Target: DUF5675 domain-containing protein

Target sequence: MPNVILERFAYSPDGTFGRLSLPNGKSFFTVERPWLSNKPYESCIPDGIYVMEKRRSPVVERTSGGDYLEGWEITHVPGRTYIMIHPGNWPENFQGCIGVGLNYQIIDERNAVSQSRIAFSQVMAALDGRDTWRLEIRPFLMEYP

Starting minibinder: MKKAKKVVIRKSDDKLYVEVTFNDGEIIYAPIGSKSEYEAILEMLKNIPFEDEDKKREVLRELEELESEFQ

Predicted structure:
Amino acid sequence: MPNVILERFAYSPDGTFGRLSLPNGKSFFTVERPWLSNKPYESCIPDGIYVMEKRRSPVVERTSGGDYLEGWEITHVPGRTYIMIHPGNWPENFQGCIGVGLNYQIIDERNAVSQSRIAFSQVMAALDGRDTWRLEIRPFLMEYP
Amino acid sequence: MKKAKKVVIRKSDDKLYVEVTFNDGEIIYAPIGSKSEYEAILEMLKNIPFEDEDKKREVLRELEELESEFQ
């Protein structure tokens, strides 16, 4: 069965950046909080395999400018709830959720992803047609100093 | 303006990674362990400004010479 795959590839104290690969062959850059031992509101979520389910989300509605009332929740994250994929450019736009963008860029003097609403719309379109998806977040390849 | 100041390709514990030092002192570490990671890192470096654009071209050339090592 095709999976959604997140490969985190760039690590800094300010954020974690990755590449999200979808079953339709498209891929996107991602933005997350830094890894802080899964601390709620401060950390990105652990690597591992999760089920994603679509749900109503006020954060998705707000960050998509009202274009979407629902988004994909990453479920069964240890110690975490309401982890969504949603629009946003910078790590501080998230409290453990995952942002998507078309490119990695420096925006307003910070590492960022760009065109996040457009990227989000394309992710939503690519995942349409199923009730659930399997998300694999691959392990970190090296420890952060 | 935030720009890459220094970019080096390093080897640690038989693994390759890119170390990006920005002019504000931030350091980003990006492992090169797969073709997917190689492509993402190459695209990231193309999209960020460097203090010295000649050095940007040199780093990109060095990475492109390593492409055959990632399968």

All structures and binding changes were computed rather than measured, and reflect how a structure prediction model rated each variant's interface.

## Variant 1: positions 2, 40 and 44

Three binder mutations came together: Lys2 to Met in the N-terminal loop, and Ala40 to Arg and Met44 to Leu in helix 1. Lys2 had rested against target Ile106 and Glu109. Both helix residues had touched target Phe9, and Met44 also reached Tyr104.

Predicted binding was weaker, so the starting design remained the incumbent, the best design so far. The variant could not be placed reliably on the target. Arginine may have been too bulky beside Phe9, but no mutation was tested alone.

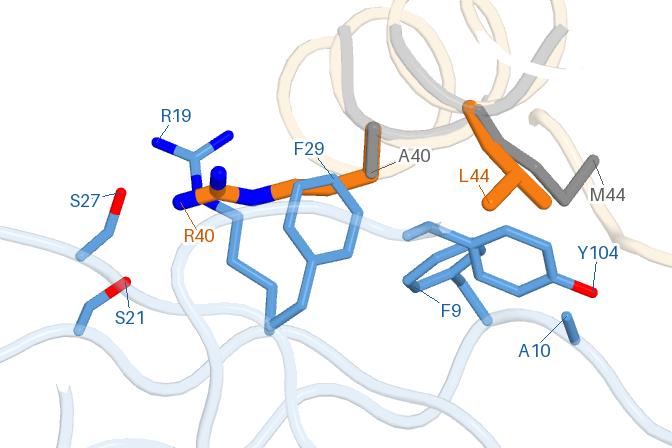
Ala40 to Arg and Met44 to Leu, overlaid on the earlier pose, with old side chains gray, new ones orange and target residues, including Phe9 and Tyr104, blue. Throughout, dashed lines are the polar contacts of just the one model drawn; the text goes by what most predictions agree on, which may be fewer bonds.

## Variant 2: position 36

Binder Ser36, a helix 1 residue hydrogen-bonded to target Glu7, was mutated to Glu. The modelled interaction got weaker, and the mutation was dropped. No dependable pose emerged, plausibly because a hydrogen-bond donor had given way to a carboxylate that would repel Glu7.

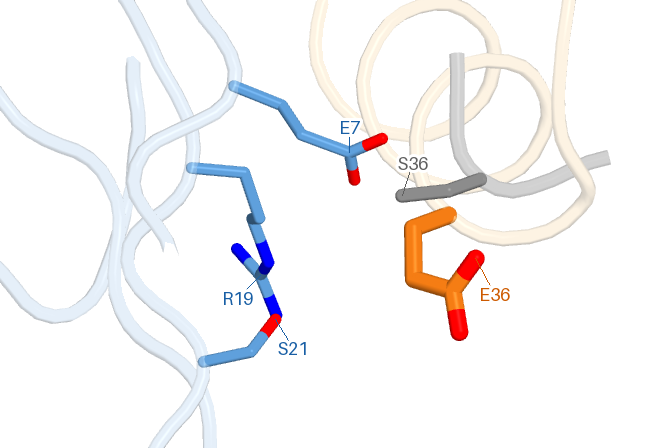
Ser36 to Glu, with target Glu7, Arg19 and Ser21.

## Variant 3: position 47

Asn47 to Leu altered a helix 1 residue that had only grazed target Asn103, Tyr104 and Gln105. Predicted binding was essentially unchanged, and the incumbent stayed. The leucine lay against target Phe29, and binder Glu43 gained a salt bridge to target Arg19, but these added contacts brought no evident benefit.

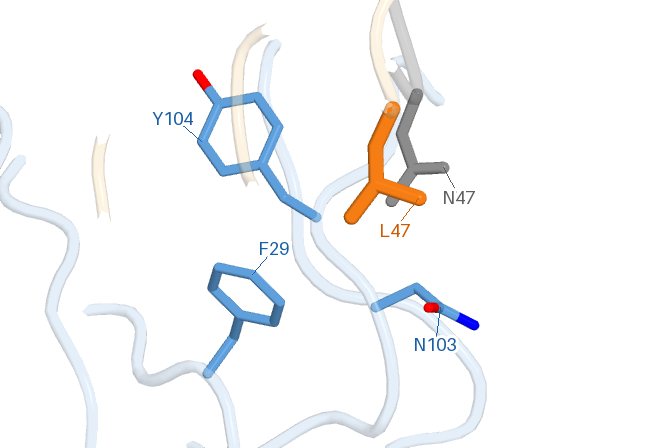
Asn47 to Leu, with target Phe29, Asn103 and Tyr104.

## Variant 4: positions 37 and 44

Helix 1 received Glu37 to Met and Met44 to Phe. Glu37 had brushed target Arg8, Phe9 and Leu141, while Met44 had sat against target Phe9 and Tyr104.

The modelled interaction stayed about level, and neither mutation was kept. Met37 contacted target Glu7 and Phe9, and Phe44 retained both of the methionine's partners, suggesting that this aromatic patch could accept another large hydrophobic residue.

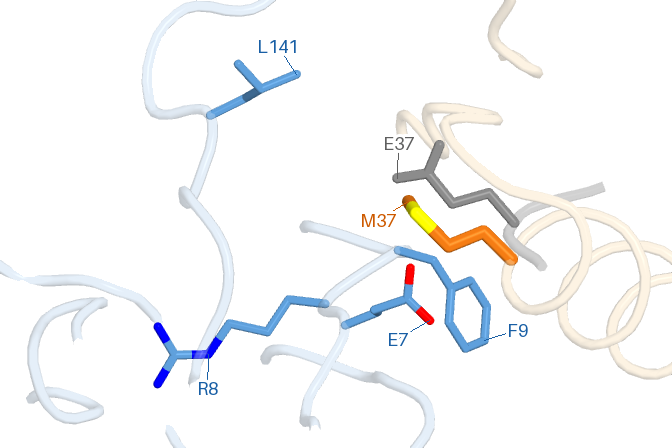
Glu37 to Met, with target Glu7, Arg8, Phe9 and Leu141.

## Variant 5: positions 27, 39 and 41

Ile27 to Val in strand 3 accompanied Glu39 to Ile and Ile41 to Arg in helix 1. The old residues had made only marginal contact: Ile27 with target Tyr11, Ser12 and Pro13, Glu39 with target Arg19, and Ile41 with target Phe9.

This variant was expected to be a weaker binder and was discarded. Its placement was uncertain, and the faint original contacts did not explain the decline.

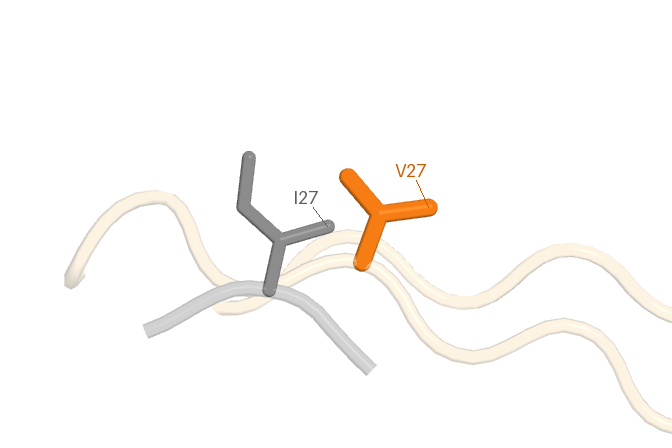
Ile27 to Val, with no target residue near enough to draw.

## Variant 6: position 29

Tyr29 to Glu changed a strand 3 residue whose backbone paired with that of target Tyr11 and which leaned on target Tyr144. Predicted binding was greatly reduced, leaving the incumbent in place.

The model found no convincing pose. Glutamate can form the same backbone bond, so the likely cause was its side chain, which brought negative charge to an aromatic surface near target Glu143.

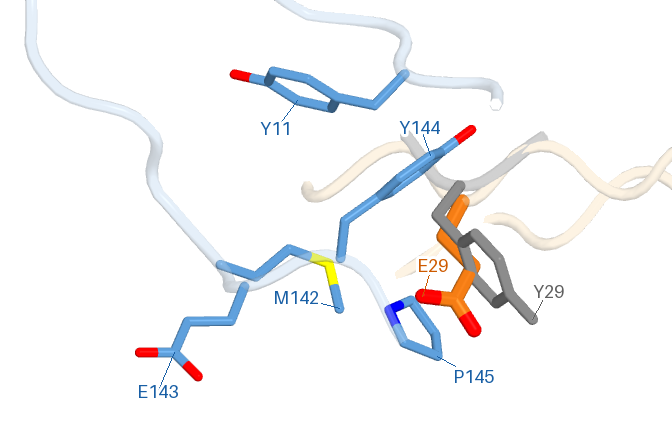
Tyr29 to Glu, overlaid on the earlier pose, with target Tyr11, Glu143 and Tyr144.

## Variant 7: positions 34, 36 and 44

Ser34 to Arg, in the loop before helix 1, was combined with Ser36 to Leu and Met44 to Val. Ser34 had skimmed target Glu7, Ser36 had hydrogen-bonded to it, and Met44 had contacted target Phe9 and Tyr104.

The combination was predicted to diminish binding and was not retained. Valine may have been too short for the aromatic patch, although without a reliable pose the cause remained open.

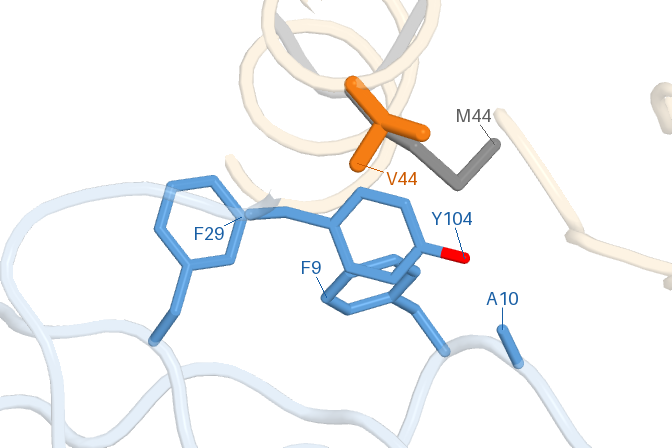
Met44 to Val, with target Phe9, Ala10, Phe29 and Tyr104.

## Variant 8: positions 12 and 37

The binder mutations were Ser12 to Lys in strand 1 and Glu37 to Arg in helix 1. The serine had no consistent target contact, and the glutamate scarcely reached target Arg8, Phe9 and Leu141. Predicted binding was much stronger, and this variant became the incumbent.

Arg37 formed a salt bridge with target Glu7, hydrogen-bonded to the backbones of Arg8 and Pro139, and lay along Phe9 and Leu141. Lys12 made no steady contact. Replacing an acid near Glu7 with a long, positive hydrogen-bond donor was the likelier explanation, though neither mutation was isolated.

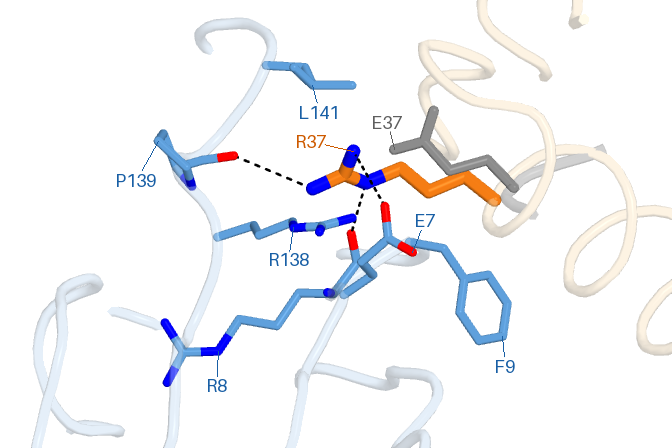
Glu37 to Arg, with target Glu7, Arg8, Phe9, Pro139 and Leu141.

## Variant 9: position 36

Ser36 to Val removed the helix 1 hydroxyl that had hydrogen-bonded to target Glu7. The modelled interaction got stronger, and the mutation was carried forward. Valine nestled against target Glu7 and Arg19. A compact, uncharged group probably suited the aliphatic parts of those side chains, without the repulsion that glutamate would bring.

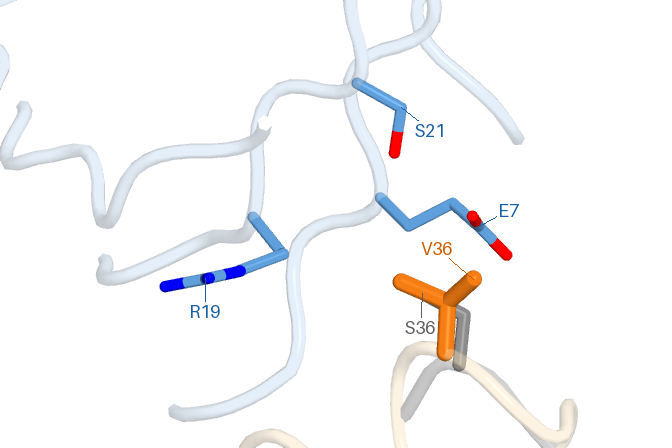
Ser36 to Val, with target Glu7, Arg19 and Ser21.

## Variant 10: position 47

Binder Asn47, which in the incumbent hydrogen-bonded to the backbone of target Tyr104, was mutated to Ser. There was little change in predicted binding, and asparagine was retained. Serine made the same bond, which probably made the two interchangeable.

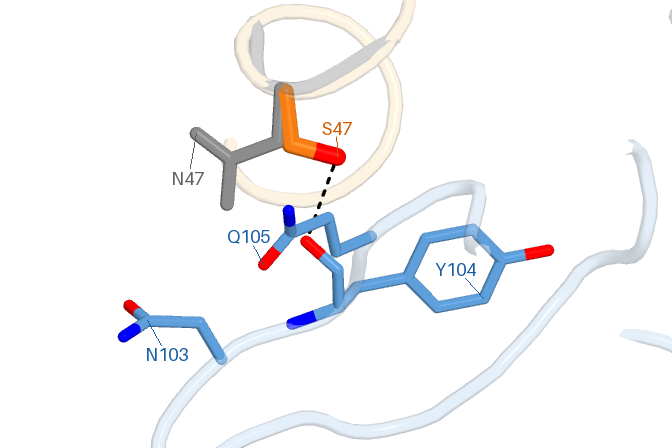
Asn47 to Ser, with target Asn103, Tyr104 and Gln105.

## Variant 11: positions 41 and 47

Ile41 to Val and Asn47 to Val both fell in helix 1. Ile41 now rested on target Phe9, while Asn47 bonded to the target Tyr104 backbone. The pair reduced predicted binding and was dropped.

The valines touched the same partners, but the hydrogen bond was gone. Binder Arg37 lost its salt bridge and Ala40 its contact with target Arg19, while binder Pro31 reached Phe9. Losing the bond at 47 may have mattered, although leucine had been tolerated there before that bond appeared.

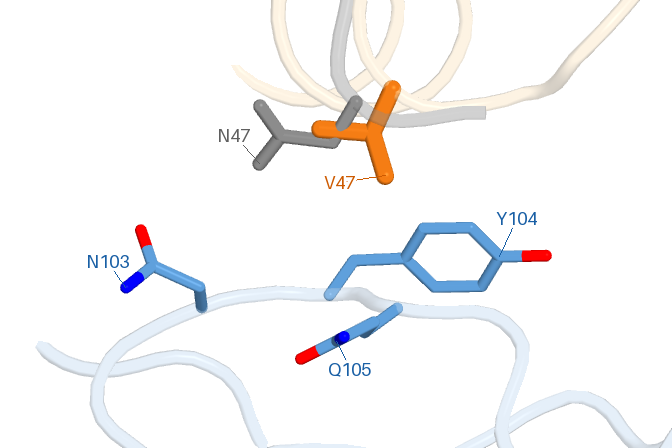
Asn47 to Val, with target Asn103, Tyr104 and Gln105.

## Variant 12: positions 1 and 29

Met1 to Arg changed the binder's N-terminus, which lightly touched target Glu109. Tyr29 to Gln replaced the strand 3 residue that paired with target Tyr11 and lay against Tyr144 and Pro145. Predicted binding held roughly steady, and the incumbent stood.

Arg1 remained peripheral, while Gln29 kept the backbone bond and contacted target Met142. The ring thus appeared dispensable, pointing to charge as the earlier problem with glutamate.

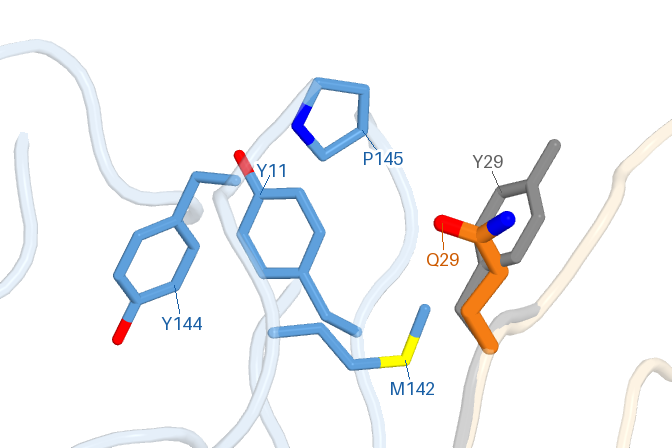
Tyr29 to Gln, with target Tyr11, Met142, Tyr144 and Pro145.

## Variant 13: positions 2, 40 and 43

Lys2 to Glu came with Ala40 to Glu and Glu43 to Asp in helix 1. Lys2 had contacted target Ile106 and Glu109, Ala40 target Phe9 and Arg19, and Glu43 target Phe29.

The result was expected to be a far weaker binder and was set aside. It had no trustworthy pose. Repulsion from Glu109, a carboxylate crowded against Phe9 and a shorter reach toward Phe29 could each have contributed.

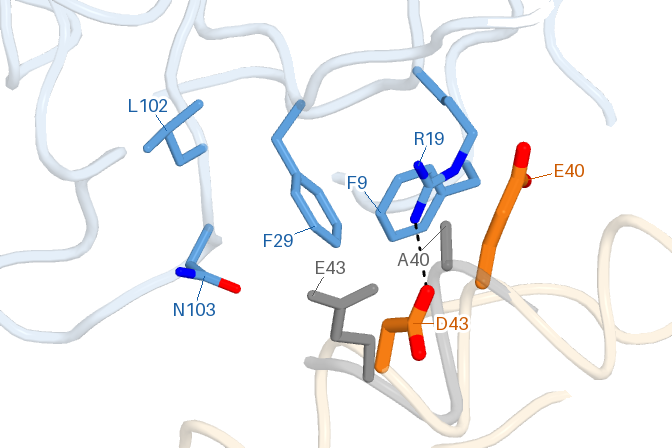
Ala40 to Glu and Glu43 to Asp, with target Phe9, Arg19 and Phe29.

## Variant 14: positions 31 and 48

Pro31 to Glu in strand 3 was paired with Ile48 to Tyr in the loop after helix 1. Pro31 had touched target Tyr11 and Met142, and Ile48 target Tyr104 and Ile106. The modelled interaction got much weaker, and neither mutation was adopted.

Glu31 nevertheless paired with the backbone of target Phe9 and hydrogen-bonded to those of Leu141 and Met142. Tyr48 kept its neighbours and bonded to target Asn111. Among other shifts, binder Ile28 lost target Ala10, and binder Tyr29 lost target Pro145. The contacts did not readily explain so large a decline.

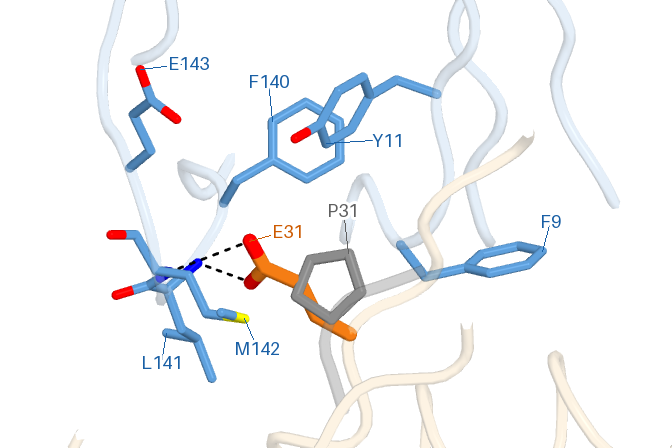
Pro31 to Glu, with target Phe9, Tyr11, Leu141 and Met142.

## Variant 15: position 55

Lys55 to His altered a helix 2 residue with no lasting target contact. Predicted binding was about the same, and lysine stayed. Histidine also made no steady contact, consistent with a position outside the interface.

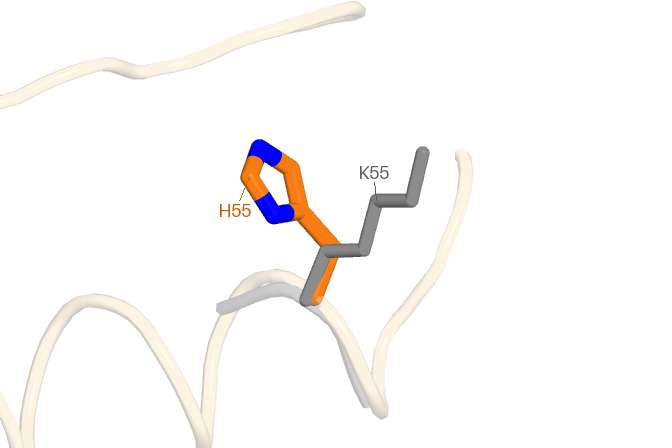
Lys55 to His, with no target residue near enough to draw.

## Variant 16: positions 32, 36 and 44

Ile32 to Lys, in the loop after strand 3, joined Val36 to Leu and Met44 to Val. Ile32 had grazed target Leu141, Val36 had contacted target Glu7 and Arg19, and Met44 target Phe9 and Tyr104. Predicted binding was sharply reduced, and the incumbent was kept.

Lys32 had no stable partner, while Leu36 and Val44 kept theirs. Binder Arg37 disengaged from target Glu7, and binder Tyr29 from target Pro145. Leu36 and Val44 had also occurred together in variant 7, suggesting a poor size match at one or both sites.

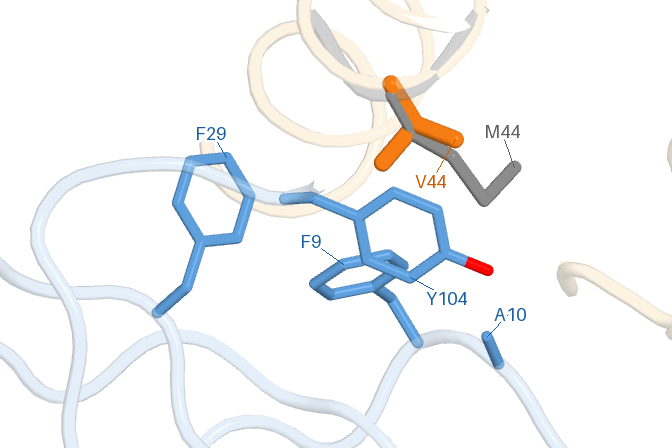
Met44 to Val, with target Phe9, Ala10, Phe29 and Tyr104.

## Variant 17: positions 31, 32 and 41

The mutations were Pro31 to Lys, Ile32 to Leu and Ile41 to Thr. Pro31 had lain against target Tyr11 and Met142, Ile32 had brushed target Leu141, and Ile41 had contacted target Phe9. Together they were predicted to boost binding, giving a new incumbent.

Lys31 paired with the backbone of target Phe9, touched Phe140 and hydrogen-bonded to the Leu141 backbone, while Leu32 and Thr41 made little contact. Binder Lys12 gained a salt bridge to target Glu143. Binder Arg37 lost its bridge to target Glu7, which was therefore apparently not essential.

Replacing proline frees a backbone NH for strand pairing, but Glu31 had paired too. The difference may have lain in charge or in the accompanying mutations.

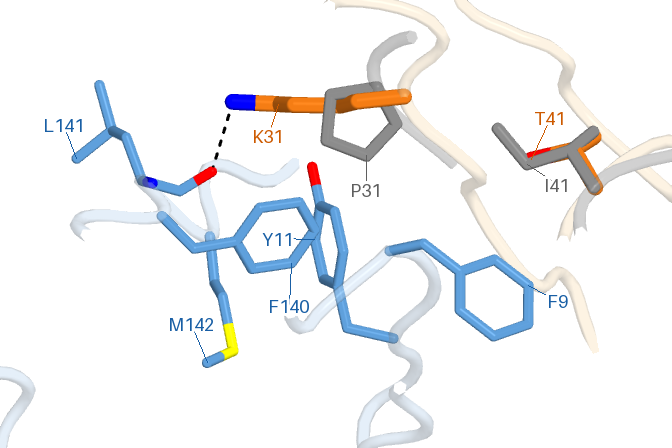
Pro31 to Lys and Ile41 to Thr, with target Phe9, Phe140 and Leu141.

## Variant 18: position 27

Ile27 to Leu changed a strand 3 residue at the fringe of target Tyr11, Ser12 and Pro13. The modelled interaction was comparable, and the mutation was not kept. Leucine stayed marginal, and binder Glu26 lost its hydrogen bond to target Ser12 at no apparent cost.

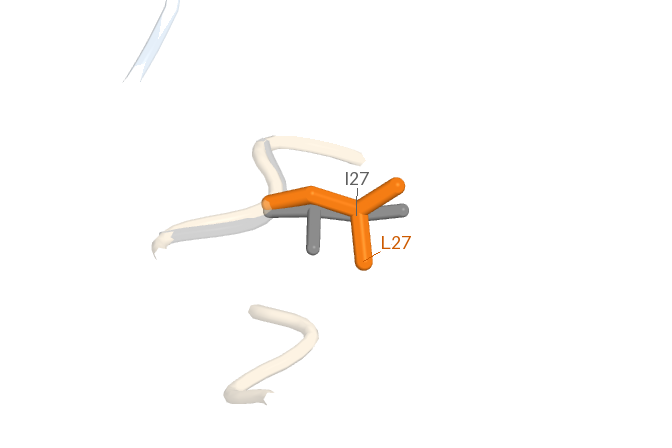
Ile27 to Leu, with no target residue near enough to draw.

## What the predictions favored

Variant 17 was the best design overall, with far stronger predicted binding than the start. It carried Ser12 to Lys, Pro31 to Lys, Ile32 to Leu, Ser36 to Val, Glu37 to Arg and Ile41 to Thr.

Final sequence: MKKAKKVVIRKKDDKLYVEVTFNDGEIIYAKLGSKVRYEATLEMLKNIPFEDEDKKREVLRELEELESEFQ

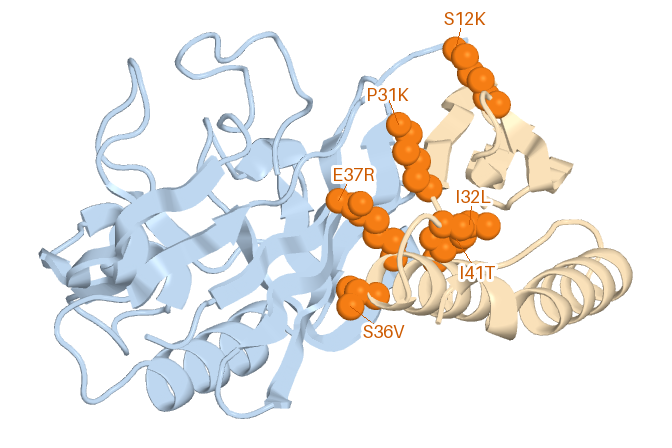
The final complex, with the target pale blue, the binder pale orange and side chains that differ from the start as orange spheres.

The predictions favored a binder strand paired through positions 29 and 31 with the backbones of target Tyr11 and Phe9, with binder Ile28 packed alongside. Neutral Tyr or Gln suited position 29. Positive residues at 12, 31 and 37 accompanied the gains, though none was tested alone; Arg37 reached the target backbone at Arg8 and Pro139, and Lys12 reached target Glu143.

Along helix 1, the favored pattern was compact Val at 36, small Ala at 40, a large hydrophobic residue at 44 against target Phe9 and Tyr104, and Asn or Ser at 47. Binder Lys2, Phe22 and Ile48 covered target Ile106.

The predictions most clearly disfavored glutamate at binder positions 29 and 36. Evidence from combined mutations also argued, less firmly, against acids at 2 and 31, charged residues at 40, Leu at 36, Val or Leu at 44, and Tyr at 48.